A nanobody against a LytTR family regulator from Absicoccus porci

The surface that this nanobody covered was made mostly of beta strands and the loops joining them. It offered a group of aromatic side chains beside a stretch rich in glutamate and arginine. The target was a LytTR family transcriptional regulator from Absicoccus porci, possibly just one domain of it.

Target sequence: MKVVYEQVHEMEEESAYIRAVEKTSTIQSAIDLLKSGDGVIWCRHQNKIIRIPMHQIYYVESVDKHTYVYLMNTWYETKHRLYELENVLDPLFARCSKAMIINLRKVKQVQYEMGGRMRAELFNGEEVIISRSYVKEIKRRLDL

Starting nanobody: EVQLVESGGGLVQAGGSLRLSCVASGITFGNFKTAWYRQPPGNERDWVATISFNPQPYADSVKGRFTVSRDNAKNTLYLQMNSLEPEDTATYYCWDNRYEIWGQGTLVTVSS

Folding the sequences together gives this model.
Amino acid sequence: MKVVYEQVHEMEEESAYIRAVEKTSTIQSAIDLLKSGDGVIWCRHQNKIIRIPMHQIYYVESVDKHTYVYLMNTWYETKHRLYELENVLDPLFARCSKAMIINLRKVKQVQYEMGGRMRAELFNGEEVIISRSYVKEIKRRLDL
Amino acid sequence: EVQLVESGGGLVQAGGSLRLSCVASGITFGNFKTAWYRQPPGNERDWVATISFNPQPYADSVKGRFTVSRDNAKNTLYLQMNSLEPEDTATYYCWDNRYEIWGQGTLVTVSS
């Protein structure tokens, strides 16, 4: 099987495209390995501790000493502090304010706001603010 | 000019209810995350509840008693406060992250 590697920009969605006569056990194992590369964040839900895949996370927010992990249309609480999550979350997560980390993959569009800030619309319809001091880095990450 | 104006505060007996309003001018609330805070006498400002396009958490002290809602046609946020306790006595503020502005606040006093 011929394999080609191509490096892409950090904001591009990474992908693999496999062409084969049939899906052998070797090919299935390679697919599984490529799909299992996403990390997780442990969160609380009622009386349980649950595993949340990072690719499902839209943003993380610290409010009143609680840290909330937001998915498409729900949230869970984690015991991790925001600064700890900065070390654990993969590189496509970025701090956008003192209290928030966004998943840059989930940003649908951005627009300028007053006071040097930006407004980000996420694919789940939520809108969040990128604070002035974080705008330059977020623009760089989004190649704007 | 961007402004937030809270109203609906007052004196109420323990166990009673109030509904607070926050009217925005110069901006629309839209899909943005906005919040209610409160400042008890002699204390710091505490988060109460958040509203966004999607479900949001409440502060533990108000879960099941307070409900936040929004009427986009009136550009107004509401805080429905039920089963009020004396510990709910505070000045209530709404907060808009986009412009980092507070309203002037509305005082809620809960008597025993």
């Amino acid at each position: 099987m011929k394999v080609v590697y191509e490096q892409v920009h950090e904001m591009e969605e990474e992908s693999a495209y496999i062409r084969a006569v049939e899906k052998t056990s070797t090919i299935q194992s390679a697919i599984d390995l490529l799909k299992s590369g996403d990390g997780v964040i442990w969160c609380r839900h009622q009386n349980k501790i649950i595993r949340i895949p990072m690719h499902q996370i839209y943003y993380v927010e610290s409010v009143d000493k609680h840290t909330y992990v937001y998915l498409m249309n729900t949230w869970y609480e984690t015991k991790h502090r925001l600064y700890e999550l900065e070390n654990v979350l993969d590189p496509l997560f970025a701090r956008c304010s003192k209290a928030m980390i966004i998943n840059l993959r989930k940003v649908k569009q951005v627009q300028y706001e007053m006071g040097g800030r930006m407004r980000a619309e996420l694919f789940n319809g939520e809108e969040v603010i990128i604070s002035r001091s974080y705008v330059k880095e977020i623009k760089r990450r989004l190649d704007l | 000019e961007v402004q937030l104006v809270e109203s609906g505060g007052g004196l109420v007996q323990a166990g009673g209810s109030l509904r607070l309003s926050c009217v925005a001018s110069g901006i629309t609330f839209g899909n943005f995350k906005t919040a209610w805070y409160r400042q008890p006498p002699g204390n710091e400002r505490d988060w109460v509840a958040t509203i966004s396009f999607n479900p949001q958490p409440y502060a533990d002290s108000v879960k099941g008693r307070f409900t936040v809602s929004r009427d986009n046609a009136k550009n107004t946020l509401y805080l429905q406060m039920n089963s009020l306790e004396p510990e709910d006595t505070a000045t209530y503020y709404c907060w808009d992250n986009r412009y980092e502005i507070w309203g002037q606040g509305t005082l809620v006093t809960v008597s025993s």

All structures and outcomes here were computed, with each predicted complex judged at its interface, and none was measured. Residues are numbered sequentially along each chain, without an antibody numbering scheme. Every mutation was made in the binder, on the running best, and compared with that design.

Trial 1 changed tyrosine 99 to asparagine in CDR3, where the ring had rested against the target's Met114. The variant underperformed in silico, and its position on the target became uncertain. A small polar amide probably could not replace the broad surface that the ring offered to methionine.

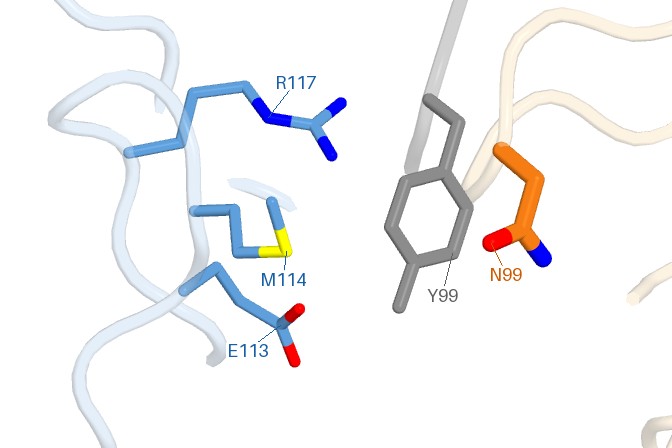
Tyrosine 99 to asparagine near the target's Glu113, Met114 and Arg117, with the old side chain gray, the new one orange and target residues blue. In every panel, a dashed line is a polar contact in that particular model; the text goes by what most predictions agree on, which may be fewer bonds.

Trial 2 combined asparagine 31 to tyrosine in CDR1 with asparagine 54 to tryptophan in CDR2. Asn31 had hydrogen-bonded to the backbone of the target's Gly125. Asn54 had lain against the target's Asn73 and Glu126, bonding to Glu126 and the Met72 backbone. The pair underperformed by a wide margin, leaving no reliable pose. Large rings may have crowded these polar sites, but neither mutation could be blamed individually.

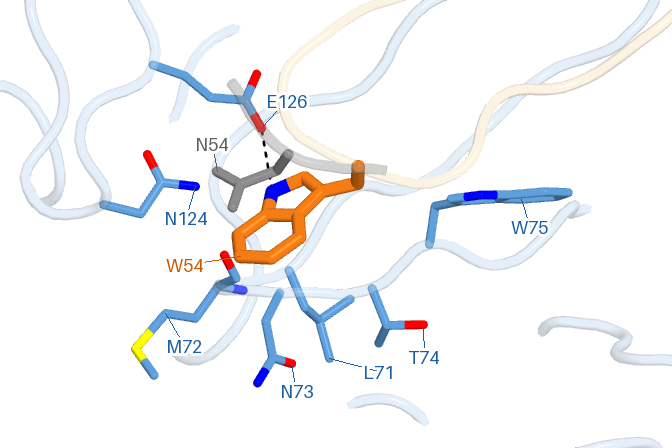
Asparagine 54 to tryptophan, with the target's Met72, Asn73 and Glu126 among the residues shown.

In trial 3, proline 55 to tyrosine replaced a CDR2 residue that only grazed the target's Tyr70, Asn73 and Trp75. This design fell far short in silico and could not be placed with confidence. Proline restricts the backbone, so its value may have lain in shaping the loop, although the tyrosine may also have been too bulky.

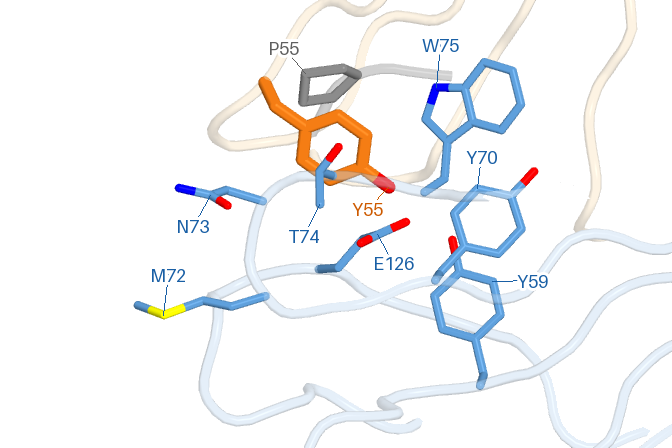
Proline 55 to tyrosine beside the target's Tyr70, Asn73 and Trp75.

Trial 4 changed proline 57 to glycine, also in CDR2. The proline had nestled against the target's Tyr68, Tyr70 and Trp75. Glycine underperformed badly, with no dependable model of the complex. Removing the side chain likely left this aromatic patch without a nonpolar partner and may have loosened the loop.

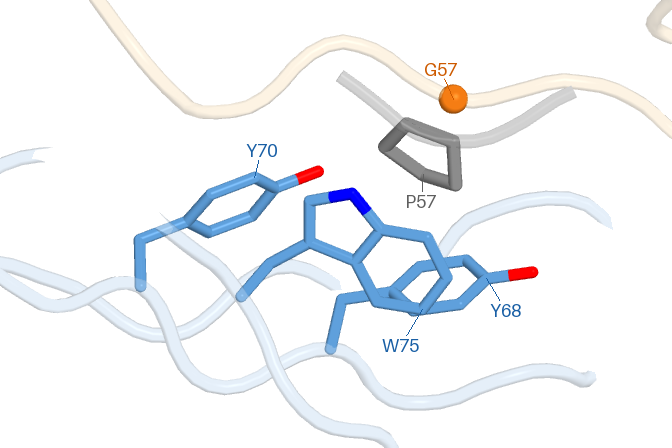
Proline 57 to glycine, laid onto the earlier design's pose, with the target's Tyr68, Tyr70 and Trp75.

Trial 5 tested phenylalanine 32 to tyrosine in CDR1, where the ring had lain across the target's Arg119, Glu127, Val128 and Ile129. The variant heavily underperformed in silico, and no convincing pose emerged. Tyrosine adds only a hydroxyl, which suggested that the site had little room at the ring's tip or no suitable polar partner there.

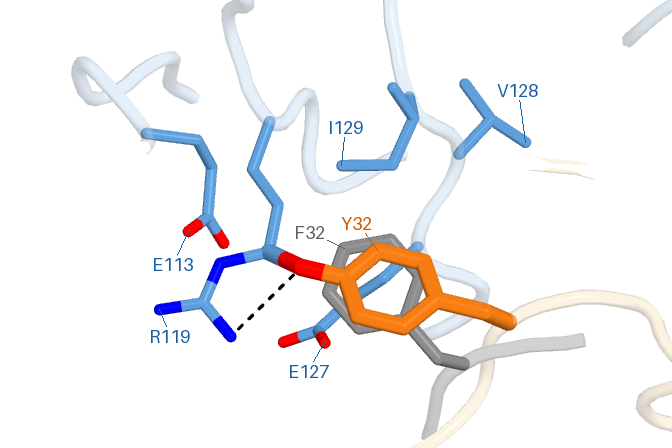
Phenylalanine 32 to tyrosine among the target's Arg119, Glu127, Val128 and Ile129.

Trial 6 changed proline 57 to isoleucine, again facing the target's Tyr68, Tyr70 and Trp75. It outperformed the starting design in silico and became the running best. Ile57 kept Tyr68 and Trp75 as partners and exchanged Tyr70 for Val63, so a branched hydrocarbon appeared to suit this nonpolar patch.

Neighbouring contacts shifted too. The binder's Asn31 gained a backbone-to-backbone hydrogen bond with the target's Glu127, while its Lys33 bonded to Tyr70 and its Asn54 settled against that ring. Asn54 lost its bond to the Met72 backbone and its packing on Glu126, and the binder's Gln56 lost a bond to Tyr70. The gain may therefore have reflected a wider resettling.

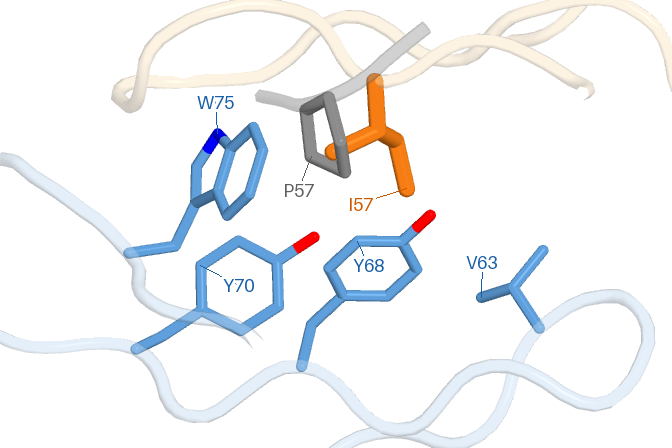
Proline 57 to isoleucine with the target's Val63, Tyr68, Tyr70 and Trp75.

Trial 7 paired phenylalanine 53 to serine with isoleucine 57 to phenylalanine, both in CDR2. Phe53 had covered the target's Asn124, Gly125 and Glu126, and Ile57 had touched Val63, Tyr68 and Trp75. The combination greatly underperformed and gave no trustworthy pose. Serine may have offered too little surface, or the new ring too much, and the trial could not separate the two.

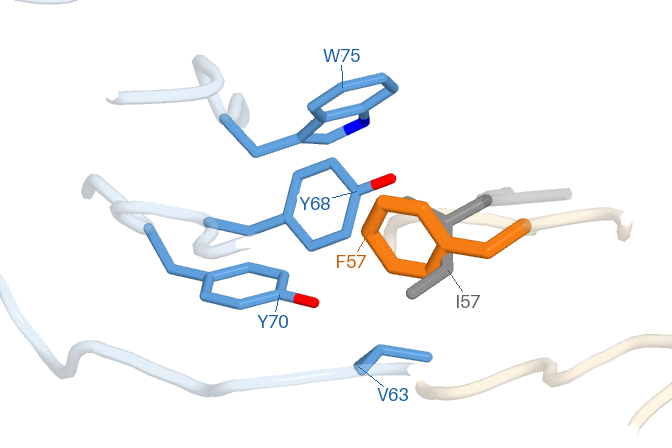
Isoleucine 57 to phenylalanine near the target's Val63, Tyr68, Tyr70 and Trp75.

Trial 8 reversed a CDR3 charge with arginine 98 to glutamate. The arginine had formed a salt bridge with the target's Glu113 and a backbone hydrogen bond to Arg117, while sitting near the similarly charged Arg119. The design underperformed sharply in silico, and its placement was unresolved. Facing Glu113 with another negative charge probably cost more than any attraction to Arg119 returned.

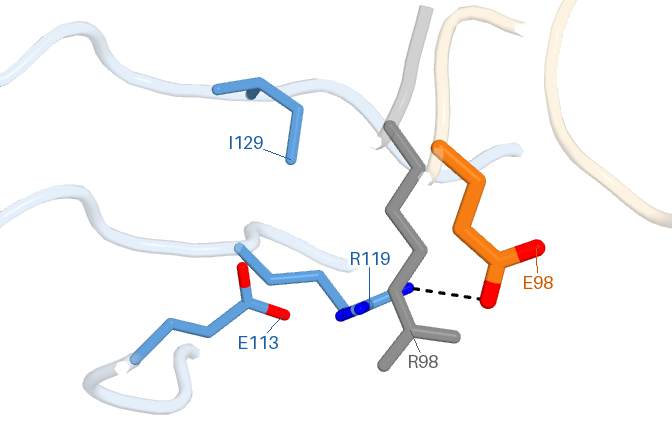
Arginine 98 to glutamate beside the target's Glu113, Arg119 and Ile129.

Trial 9 made the opposite swap, glutamate 100 to arginine, at a CDR3 position that just brushed the target's Arg117. The result lagged far behind the running best, without a credible pose. Charges act beyond direct contact, so repulsion from Arg117 was a plausible cause.

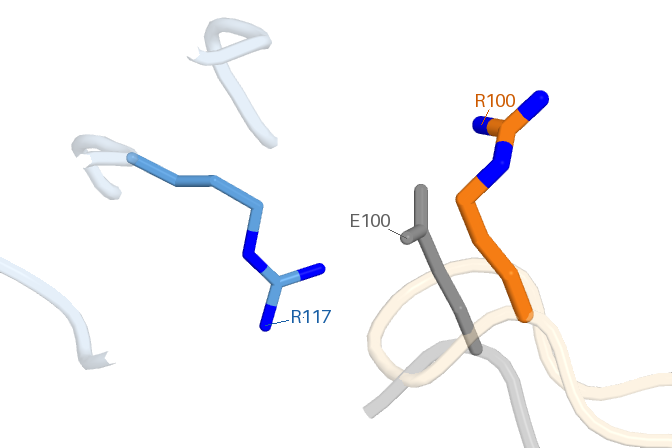
Glutamate 100 to arginine near the target's Arg117.

Trial 10 changed phenylalanine 32 to leucine, removing the ring that lay on the target's Arg119, Glu127, Val128 and Ile129. Leucine underperformed by a large margin, and the binder's position was again in doubt. Nonpolar character alone seemed insufficient, perhaps because a flat ring fitted these side chains better than a branched one.

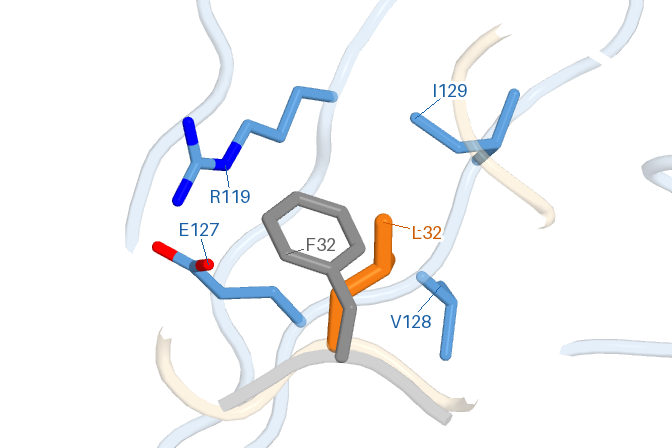
Phenylalanine 32 to leucine with the target's Arg119, Glu127, Val128 and Ile129.

In trial 11, isoleucine 57 to valine shortened the side chain touching the target's Val63, Tyr68 and Trp75. The variant underperformed in silico. Val57 contacted Tyr68, Tyr70 and Trp75, as proline had, and the binder's framework Trp47 gained contact with Tyr68. Isoleucine's extra carbon may have mattered because it reached Val63.

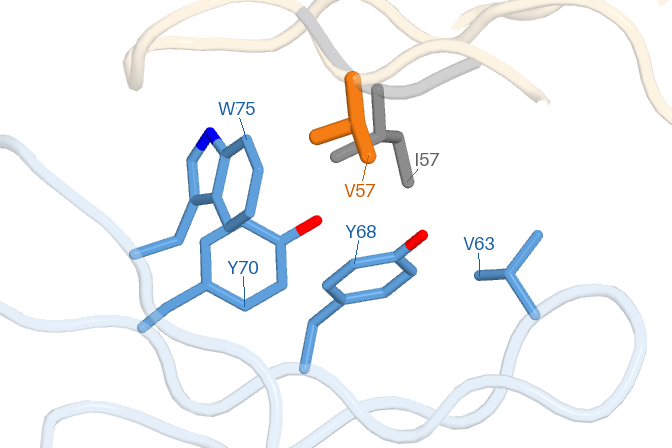
Isoleucine 57 to valine among the target's Val63, Tyr68, Tyr70 and Trp75.

Trial 12 introduced phenylalanine 32 to tryptophan, enlarging the ring against the target's Arg119, Glu127, Val128 and Ile129. It substantially underperformed the running best. Trp32 kept the same partners, but the backbone bond between the binder's Asn31 and Glu127 disappeared, as did the salt bridge from its Arg98 to Glu113. The larger ring may have nudged those neighbours out of alignment.

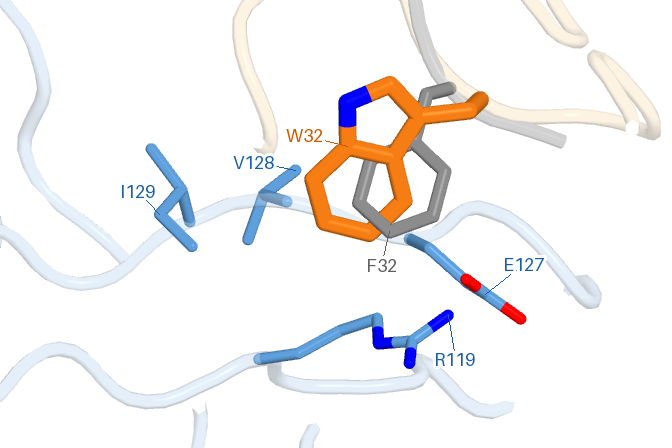
Phenylalanine 32 to tryptophan against the target's Arg119, Glu127, Val128 and Ile129.

Trial 13 changed glutamine 56 to alanine in CDR2, where the glutamine by then only skimmed the target's Trp75. Alanine outperformed it in silico and was carried forward alongside Ile57. It touched Trp75 just as lightly, so the contacts did not explain the gain.

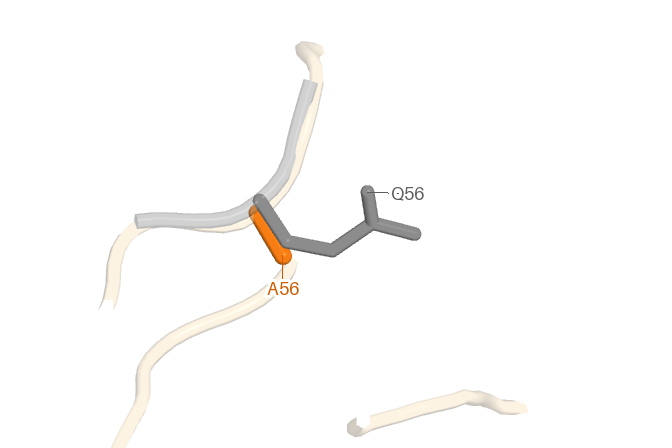
Glutamine 56 to alanine, with no target residue close enough to be drawn.

Trial 14 took alanine 56 to aspartate, at the same marginal contact with the target's Trp75. The design underperformed severely. Asp56 still hardly met Trp75, and the binder's Arg98 gained packing on Ile129. However, the binder's Asn31 lost its backbone bond to Glu127, Ser52 its hydrogen bond to Glu126, and Arg98 its salt bridge to Glu113. Aspartate may have altered the loop's shape or been unwelcome near an acidic surface.

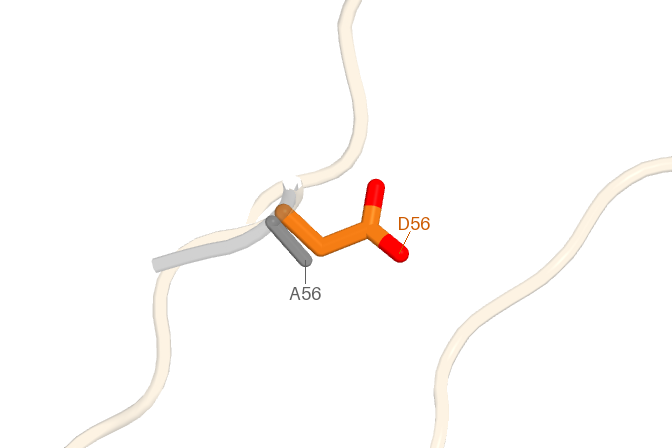
Alanine 56 to aspartate, with no target residue near enough to appear.

Trial 15 combined phenylalanine 53 to leucine with asparagine 54 to valine. Phe53 had rested on the target's Asn124 and Glu126. Asn54 had touched Tyr70, Asn73 and Thr74, with hydrogen bonds to Glu126 and the Thr74 backbone. Together the mutations outperformed the running best in silico, and both were kept. Leu53 lay on Gly125 and Glu126, Val54 retained the packing without the hydrogen bonds, and the binder's Asn31 gained packing on Gly125. Compact nonpolar residues may have seated the loop more closely, though neither could be credited alone.

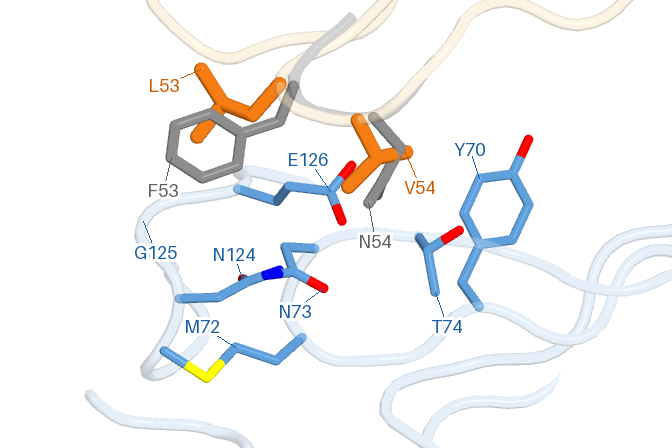
Phenylalanine 53 to leucine and asparagine 54 to valine, near the target's Tyr70, Asn73, Thr74, Gly125 and Glu126.

Trial 16 changed phenylalanine 32 to asparagine, where the ring now touched the target's Arg119, Glu127 and Ile129. The variant underperformed in silico. Asn32 made only glancing contact with Glu127. The binder's Arg98 gained packing on Arg119, but its Asn31 lost the Gly125 packing and Glu127 backbone bond, and its Lys33 lost packing on Glu61. The ring had probably helped seat CDR1. The contacts did not show why this setback was milder than the others at position 32, which were tested in earlier designs.

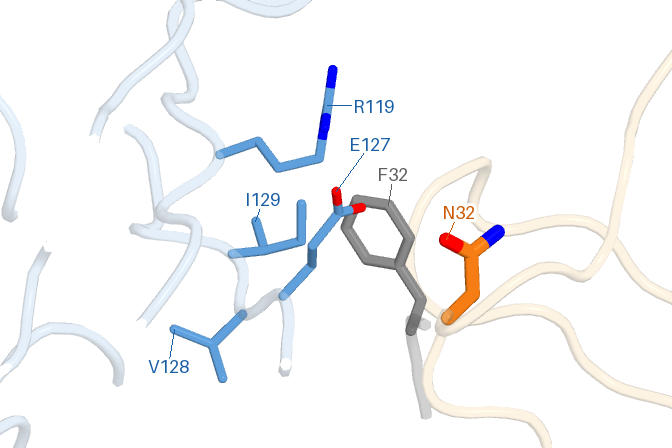
Phenylalanine 32 to asparagine with the target's Arg119, Glu127, Val128 and Ile129.

The overall best was the design from trial 15, carrying Leu53, Val54, Ala56 and Ile57. It far outperformed the starting nanobody in silico, and its interface was predicted with confidence.

Final nanobody: EVQLVESGGGLVQAGGSLRLSCVASGITFGNFKTAWYRQPPGNERDWVATISLVPAIYADSVKGRFTVSRDNAKNTLYLQMNSLEPEDTATYYCWDNRYEIWGQGTLVTVSS

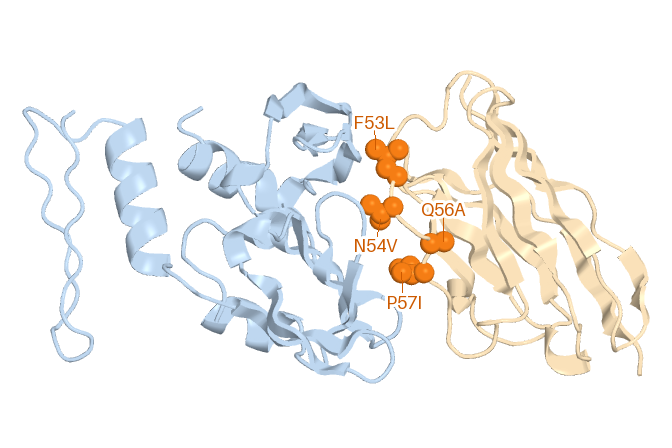
The whole final complex, with the target pale blue, the binder pale orange and side chains that differ from the start as orange spheres.

Overall, the predictions favored closely sized nonpolar side chains supported by complementary charges. Binder position 32 was best served by phenylalanine against the target's Arg119, Glu127 and Ile129, and position 57 by isoleucine against Val63, Tyr68 and Trp75. In the rest of CDR2, they favored leucine and valine as a pair at 53 and 54, proline at 55, whose backbone bonded to the target's Trp75 in the final model, and a small neutral residue at 56. In CDR3, they favored Tyr99, along with Arg98 and Glu100, which ended in salt bridges to the target's Glu113 and Arg117.

The final model also held Asn31 against the target's Gly125 and Glu127, and Lys33 against Tyr59, Glu61 and Tyr70. The binder's Trp47 met Val63 and Asp64, Ser52 bonded to Glu126, and Asp60 bonded to His66, though none of these binder residues was tested alone. The predictions argued against reversing either CDR3 charge, placing aspartate at 56, shrinking 57 or replacing Phe32, and every design that added a new aromatic ring to CDR2 fared much worse.